The target is a Pseudoalteromonas protein annotated as polyketide cyclase / dehydrase and lipid transport.

Target sequence: MQISESIDIKSSKMRVWSVITDIENASTWLSNIISIEIIDSPDNGINGLKWKEVRNFCGKEASEVMWITDSIENEHYRVRAESHGAVYLSQLSLAESDGTTTLTMSFRAEPQTFLAKLLSKIMTRFVLNSMIKEIQKDLTDIKEYVESASG

Starting binder sequence: DDDEDEDELIELLKAMIEELKAMAKNGTRGSFKQYYFFFDIVFKFYLHHHHHHNDEVDELLRELLALAREAER

Backbone model:
Amino acid sequence: MQISESIDIKSSKMRVWSVITDIENASTWLSNIISIEIIDSPDNGINGLKWKEVRNFCGKEASEVMWITDSIENEHYRVRAESHGAVYLSQLSLAESDGTTTLTMSFRAEPQTFLAKLLSKIMTRFVLNSMIKEIQKDLTDIKEYVESASG
Amino acid sequence: DDDEDEDELIELLKAMIEELKAMAKNGTRGSFKQYYFFFDIVFKFYLHHHHHHNDEVDELLRELLALAREAER
Repeated sequence: MQISESIDIKSSKMRVWSVITDIENASTWLSNIISIEIIDSPDNGINGLKWKEVRNFCGKEASEVMWITDSIENEHYRVRAESHGAVYLSQLSLAESDGTTTLTMSFRAEPQTFLAKLLSKIMTRFVLNSMIKEIQKDLTDIKEYVESASG
Repeated sequence: DDDEDEDELIELLKAMIEELKAMAKNGTRGSFKQYYFFFDIVFKFYLHHHHHHNDEVDELLRELLALAREAER
């Protein structure tokens, strides 16, 4: 399963970067997040930041532990989670042109077991469109937060 | 919406049921709990999104959910 969605935000990439990297406070501007618990904080930068995220997922409450694996400041960061026999990989990336930043959020699930492969195919058949809408809502929340604060 | 898509779904559901039965037989029921969450989502989306139910798909989904519920005991 793979999803990629984008949104245009009328702000600098530095401003957008400062918002999307503030993981500890993400529940204040992402309506789908119920809570964030920081598990491990790096001494420098964001690589290795690890948290437990509880969110509304397709009408049910879901909990996931995830961490930032790599990043380039003001350009992108990648997030990894592992559960249910699959690896989940996300990326948030920024591209700025003429005072507008395009934020792209991508998600990929890589099933590691036969059962996870079966589940992934079933989920794609029934829930893919709902997952796309969840990502689009997250992107809209980020846009609205950044643009209202920029004012 | 095609018969080909329904046949593929039936084969996936059958494979999932057989795998869960094998896990139960081998005493690895702990893995069922983590999958019950997703099966419940799939079942609810199936009921909500399908205007014409395929009888075989309906039976397989009900069996899958019953196996997952049994594991929660």

All structures and binding effects described here are computed, not measured.

The first design makes the change L9R in the binder's first helix. The starting binder has no reliably modelled position on the target, so Leu9 has no contacts to assign. Carrying L9R, the binder is greatly improved in predicted binding, and this becomes the working design. Arg9 hydrogen-bonds to the backbone of target Arg125 and lies against target Phe126. Arginine probably suits the spot because its long stem can cover a ring while its tip donates a hydrogen bond, which leucine's side chain cannot do.

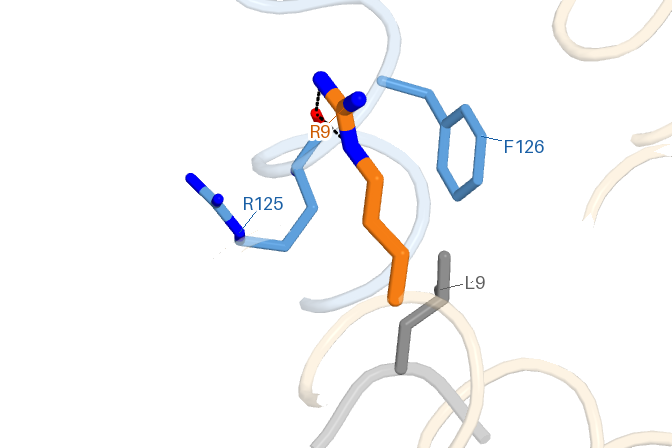
L9R is shown beside target Arg125 and Phe126, with the old side chain in gray, the new one in orange and target residues in blue. Dashes in these pictures mark polar contacts in a single prediction; the text follows the consensus of the predictions, so the two can differ.

The next design combines F38N and K44D in the second helix. Phe38 rests on target Leu119 and Met123, while Lys44 sits near the like charge of target Lys60. The pair renders the binder no more or less sticky toward the target in the model, and is not kept. Asn38 touches the same residues as before, and Asp44 forms a salt bridge with Lys60. Binder Phe37 gains contact with target Glu61, while binder Asp40 stops resting against Lys60. Better charge pairing may offset a smaller hydrophobic surface, or neither change may matter much.

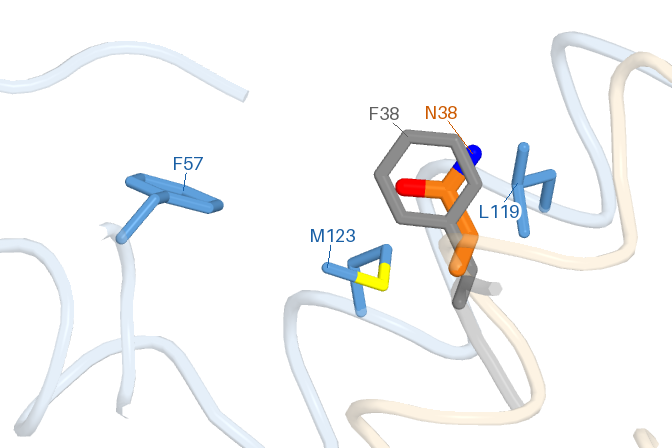
F38N is shown with target Phe57, Leu119 and Met123.

Q34L and V57A follow. Gln34, in the second helix, touches target His84, and Val57, in the third, touches target Phe126. The predicted outcome for binding is a steep decline, and both changes are dropped. The binder can no longer be placed with confidence. Losing a polar group beside the histidine or bulk beside the phenylalanine could each be responsible.

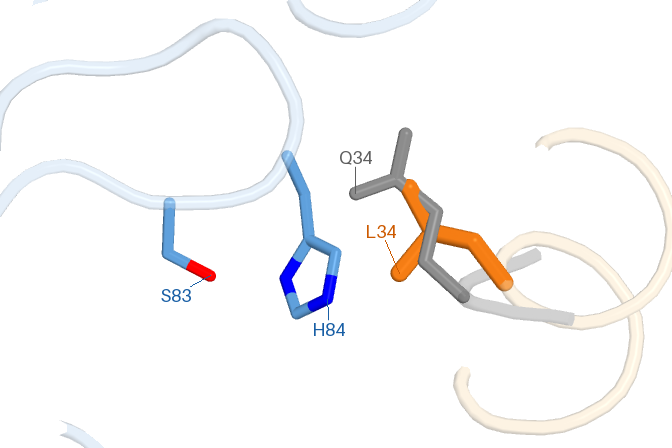
Q34L is shown with target Ser83 and His84.

Another design pairs F45Q with V57I. Phe45, in the second helix, lies against target Val127 and Ser130, and Val57 meets target Phe126. With these changes, the binder is improved in predicted binding, and both enter the working design. Gln45 keeps the Val127 contact and hydrogen-bonds to Ser130, Ile57 stays on Phe126, and binder Ile41 now also reaches Val127. An amide plausibly suits this partly polar patch, and isoleucine may fill the space by the ring better, but their contributions cannot be separated.

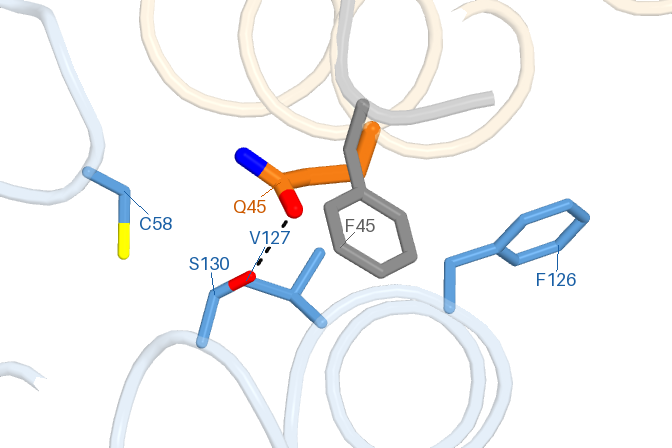
F45Q is shown with target Cys58, Phe126, Val127 and Ser130.

E19D and F39Y come next. Glu19, in the first helix, leans on target Phe114 and Leu115, and Phe39, in the second, on target Leu119. Together the changes render the binder far less sticky in the model, so the working design stands. No dependable bound arrangement emerges. Aspartate may bring its charge too near the hydrophobic surface, or tyrosine's hydroxyl may lack a partner beside Leu119.

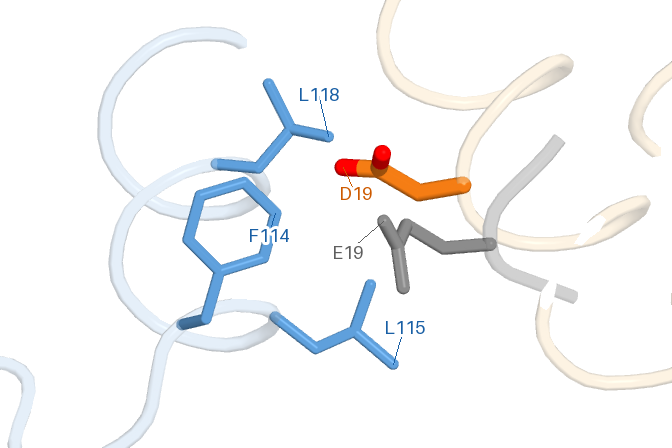
E19D is shown with target Phe114, Leu115 and Leu118.

The following design carries L13K and F39N. Leu13, in the first helix, sits against target Ile122 and Phe126, and Phe39 against target Leu119. The result is a large fall in predicted binding, and neither change is retained. The model cannot settle on a placement. Both changes put polar groups against hydrophobic side chains, a likely cost, though either could account for the loss.

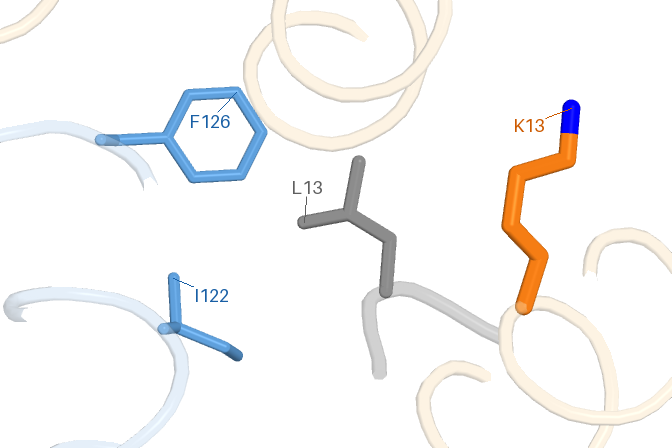
L13K is shown with target Ile122 and Phe126, the variant laid onto the earlier design's pose.

D5E in the first helix is then combined with H50F in the loop after the second. Neither Asp5 nor His50 touches the target consistently. Carrying both, the binder is predicted to bind better, and this becomes the working design. Glu5 still makes no lasting contact, while Phe50 joins the residues around target Phe126. The added aromatic contact is a plausible explanation, although glutamate also favors a helix more than aspartate does, and neither change is tested alone.

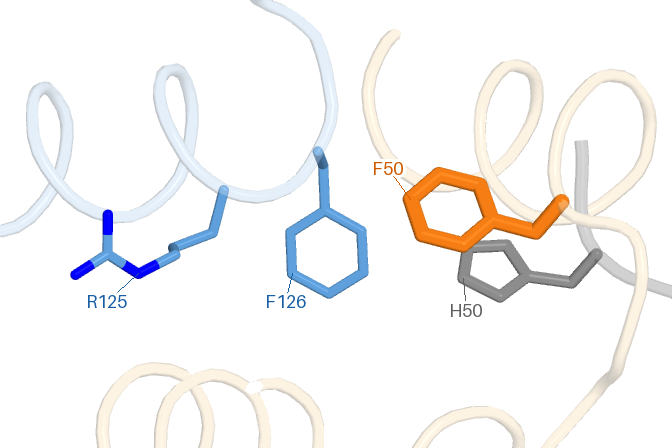
H50F is shown with target Arg125 and Phe126.

F39L on its own replaces the ring that meets target Leu119. It leaves the binder about as sticky in the model as the working design, and is not adopted. Leu39 keeps that contact and binder Leu20 gains one with target Leu115, while binder Phe37 and Asp40 lose their packing with target Phe57 and Lys60, respectively. Position 39 apparently does not need a ring, as another hydrophobic side chain can serve.

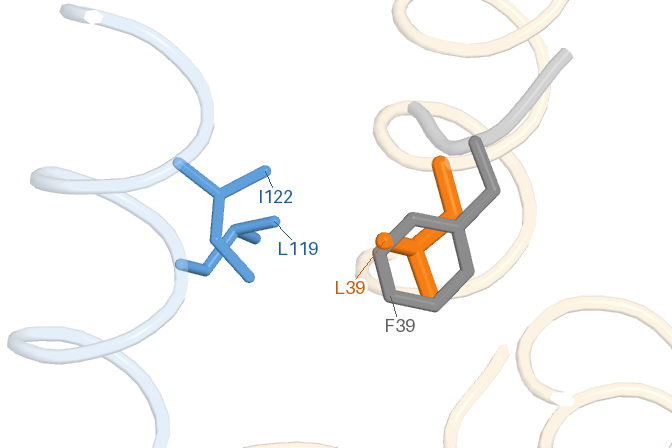
F39L is shown with target Leu119 and Ile122.

F39L is next joined by S31G, also in the second helix. Phe39 touches target Leu119, and Ser31 has no consistent partner on the target. The computed outcome for binding is essentially no change, so the working design stays. Gly31 likewise makes no regular contact, Leu39 meets Leu119, and binder Leu20 again reaches target Leu115. Binder Met16 parts from target Leu118, and binder Phe37 from target Phe57. The serine side chain seems to contribute little.

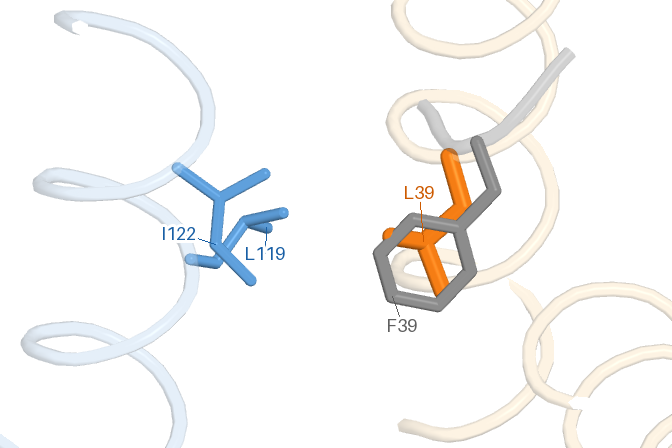
F39L is shown with target Leu119 and Ile122 in the design that also carries S31G.

The next pair is L13S and L61I. Leu13 contacts target Ile122 and Phe126, while Leu61, in the third helix, only grazes Phe126. With this pair, the binder is severely impaired in predicted binding, and both changes are discarded. Its position on the target becomes uncertain. Serine and, earlier, lysine both take a hydrophobic residue from position 13, which suggests that the leucine matters, though each comes with a second change.

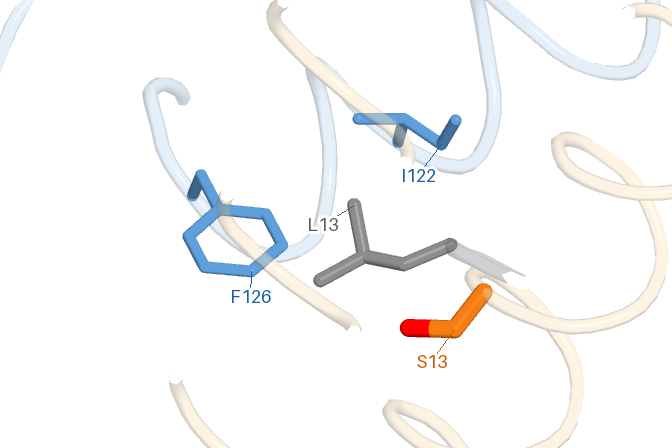
L13S is shown with target Ile122 and Phe126, the variant laid onto the earlier design's pose.

E8F and F50Y are tried together. Glu8, in the first helix, forms a salt bridge with target Arg125, and Phe50 touches target Phe126. The changes make the binder much less sticky in the model and are not carried forward. No trustworthy complex is obtained. Phenylalanine cannot supply the salt bridge, and tyrosine adds a hydroxyl at a hydrophobic contact, so either might be the cause.

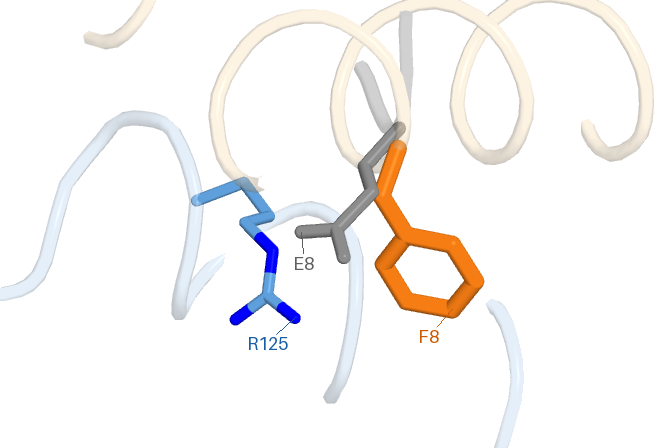
E8F is shown with target Arg125, the variant laid onto the earlier design's pose.

D7E lengthens a first-helix residue that has no regular contact with the target. The outcome is a sharp decline in predicted binding, and Asp7 stays. Glu7 makes no lasting contact either, yet binder Leu13, Met16 and Phe37 lose their contacts with target Ile122, Leu119 and Phe57, respectively. The contacts do not explain how so mild a change has this reach.

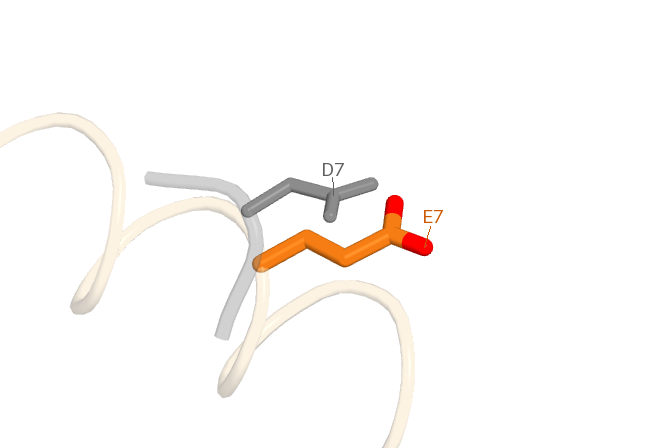
D7E is shown with the old binder laid onto the new pose and no target residue close enough to draw.

F38L alters a residue that touches target His84, Leu119 and Met123 in the working design. Carrying it, the binder is greatly weakened in predicted binding, so Phe38 is retained. The variant cannot be positioned reliably. Loss of the ring is not a sufficient explanation, since asparagine is tolerated here alongside K44D in an earlier design. Leucine's shape or the different background may matter.

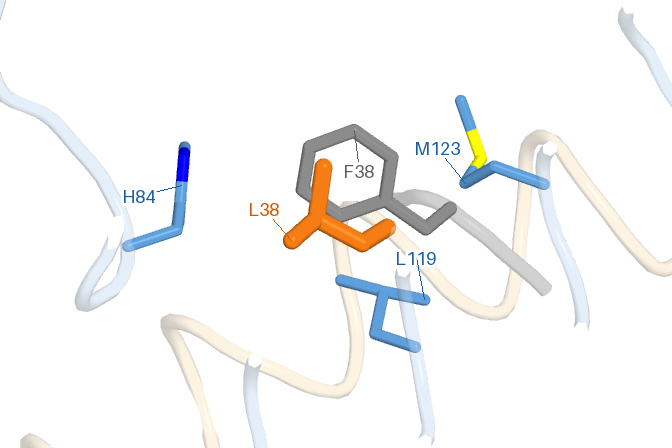
F38L is shown with target His84, Leu119 and Met123.

E8L and L12Y both fall in the first helix. Glu8 pairs with target Arg125, and Leu12 nestles against target Lys121, Ile122 and Arg125. The model finds the binder far less sticky with these changes, and they are set aside. It offers no convincing placement. As with E8F, the salt bridge cannot form, and tyrosine may also be too large for the leucine's space. Neither effect is isolated.

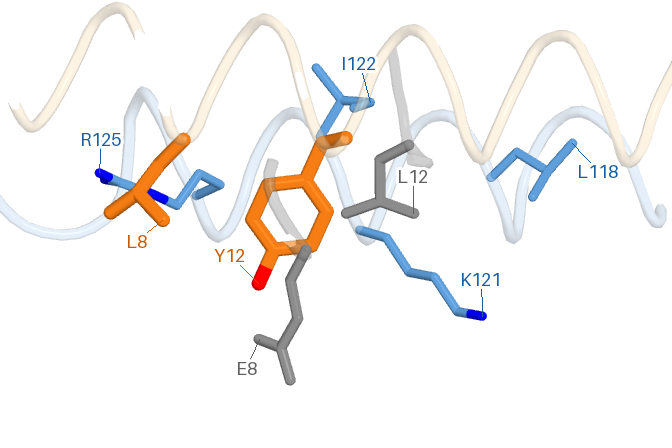
L12Y and E8L are shown with target Leu118, Lys121, Ile122 and Arg125.

K21R is then paired with Q45H. Lys21, in the first helix, has no stable target contact, while Gln45 touches target Val127 and hydrogen-bonds to target Ser130. The predicted outcome for binding is a large decline, leaving the working design in place. The bound arrangement is no longer well defined. Histidine's rigid ring may fail to reproduce glutamine's hydrogen bond, though an effect of Arg21 cannot be excluded.

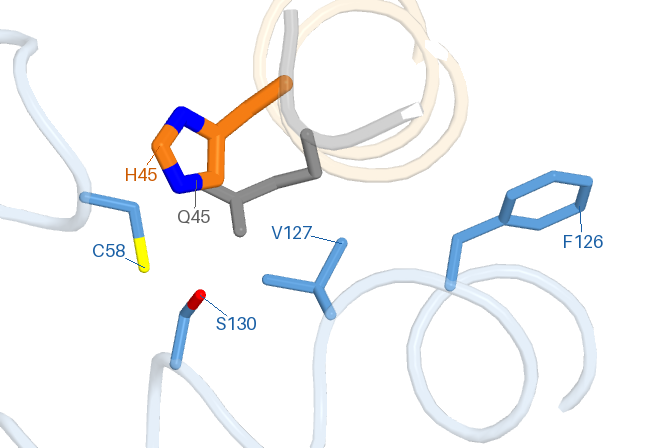
Q45H is shown with target Cys58, Phe126, Val127 and Ser130, the variant laid onto the earlier design's pose.

L12V shortens the side chain lying against target Lys121, Ile122 and Arg125. With it, the binder is heavily impaired in predicted binding, and Leu12 stays. Val12 keeps Ile122 and touches target Phe126, but misses Lys121 and Arg125, while binder Ala15 loses target Leu118. Together with the tyrosine variant, this suggests that leucine's size and shape fit the site closely.

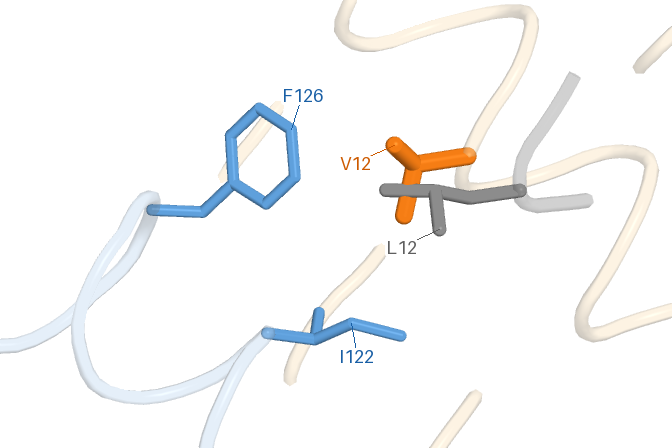
L12V is shown with target Ile122 and Phe126, the old binder laid onto the new pose.

The best design overall carries D5E, L9R, F45Q, H50F and V57I. It is predicted to bind far better than the start, with a confidently modelled interface.

Final binder sequence: DDDEEEDERIELLKAMIEELKAMAKNGTRGSFKQYYFFFDIVFKQYLHHFHHHNDEIDELLRELLALAREAER

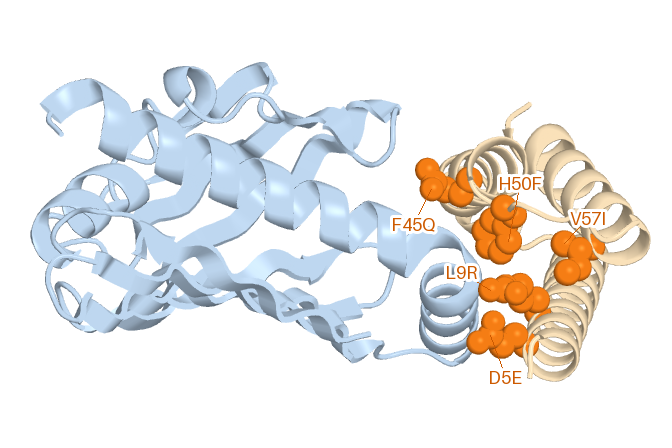
The final complex is shown with the target in pale blue, the binder in pale orange and the side chains that differ from the start as orange spheres.

The predictions favor a binder that covers the target's largely hydrophobic helical surface from Phe114 to Val127. Target Phe126 is central, surrounded by binder Arg9, Leu13, Val42, Tyr46, Phe50 and Ile57. Binder Met16 and Tyr35 cover the Leu115 and Leu119 region, while Phe37 and Ile41 reach the target's strand residues around Phe57 and Lys60.

The clearest preferences, from single changes, are for arginine at binder position 9, leucine at 12, phenylalanine over leucine at 38, and either of those two at 39. Paired changes suggest an acid at 8 for target Arg125, glutamine at 45 for target Ser130, and hydrophobic residues at 13, 50 and 57. Reversing the charge at 44 brings no net predicted gain alongside F38N. The models argue against resizing Leu12, making position 13 polar or giving up the Glu8 salt bridge, and D7E warns that even a conservative change without a target contact can be costly.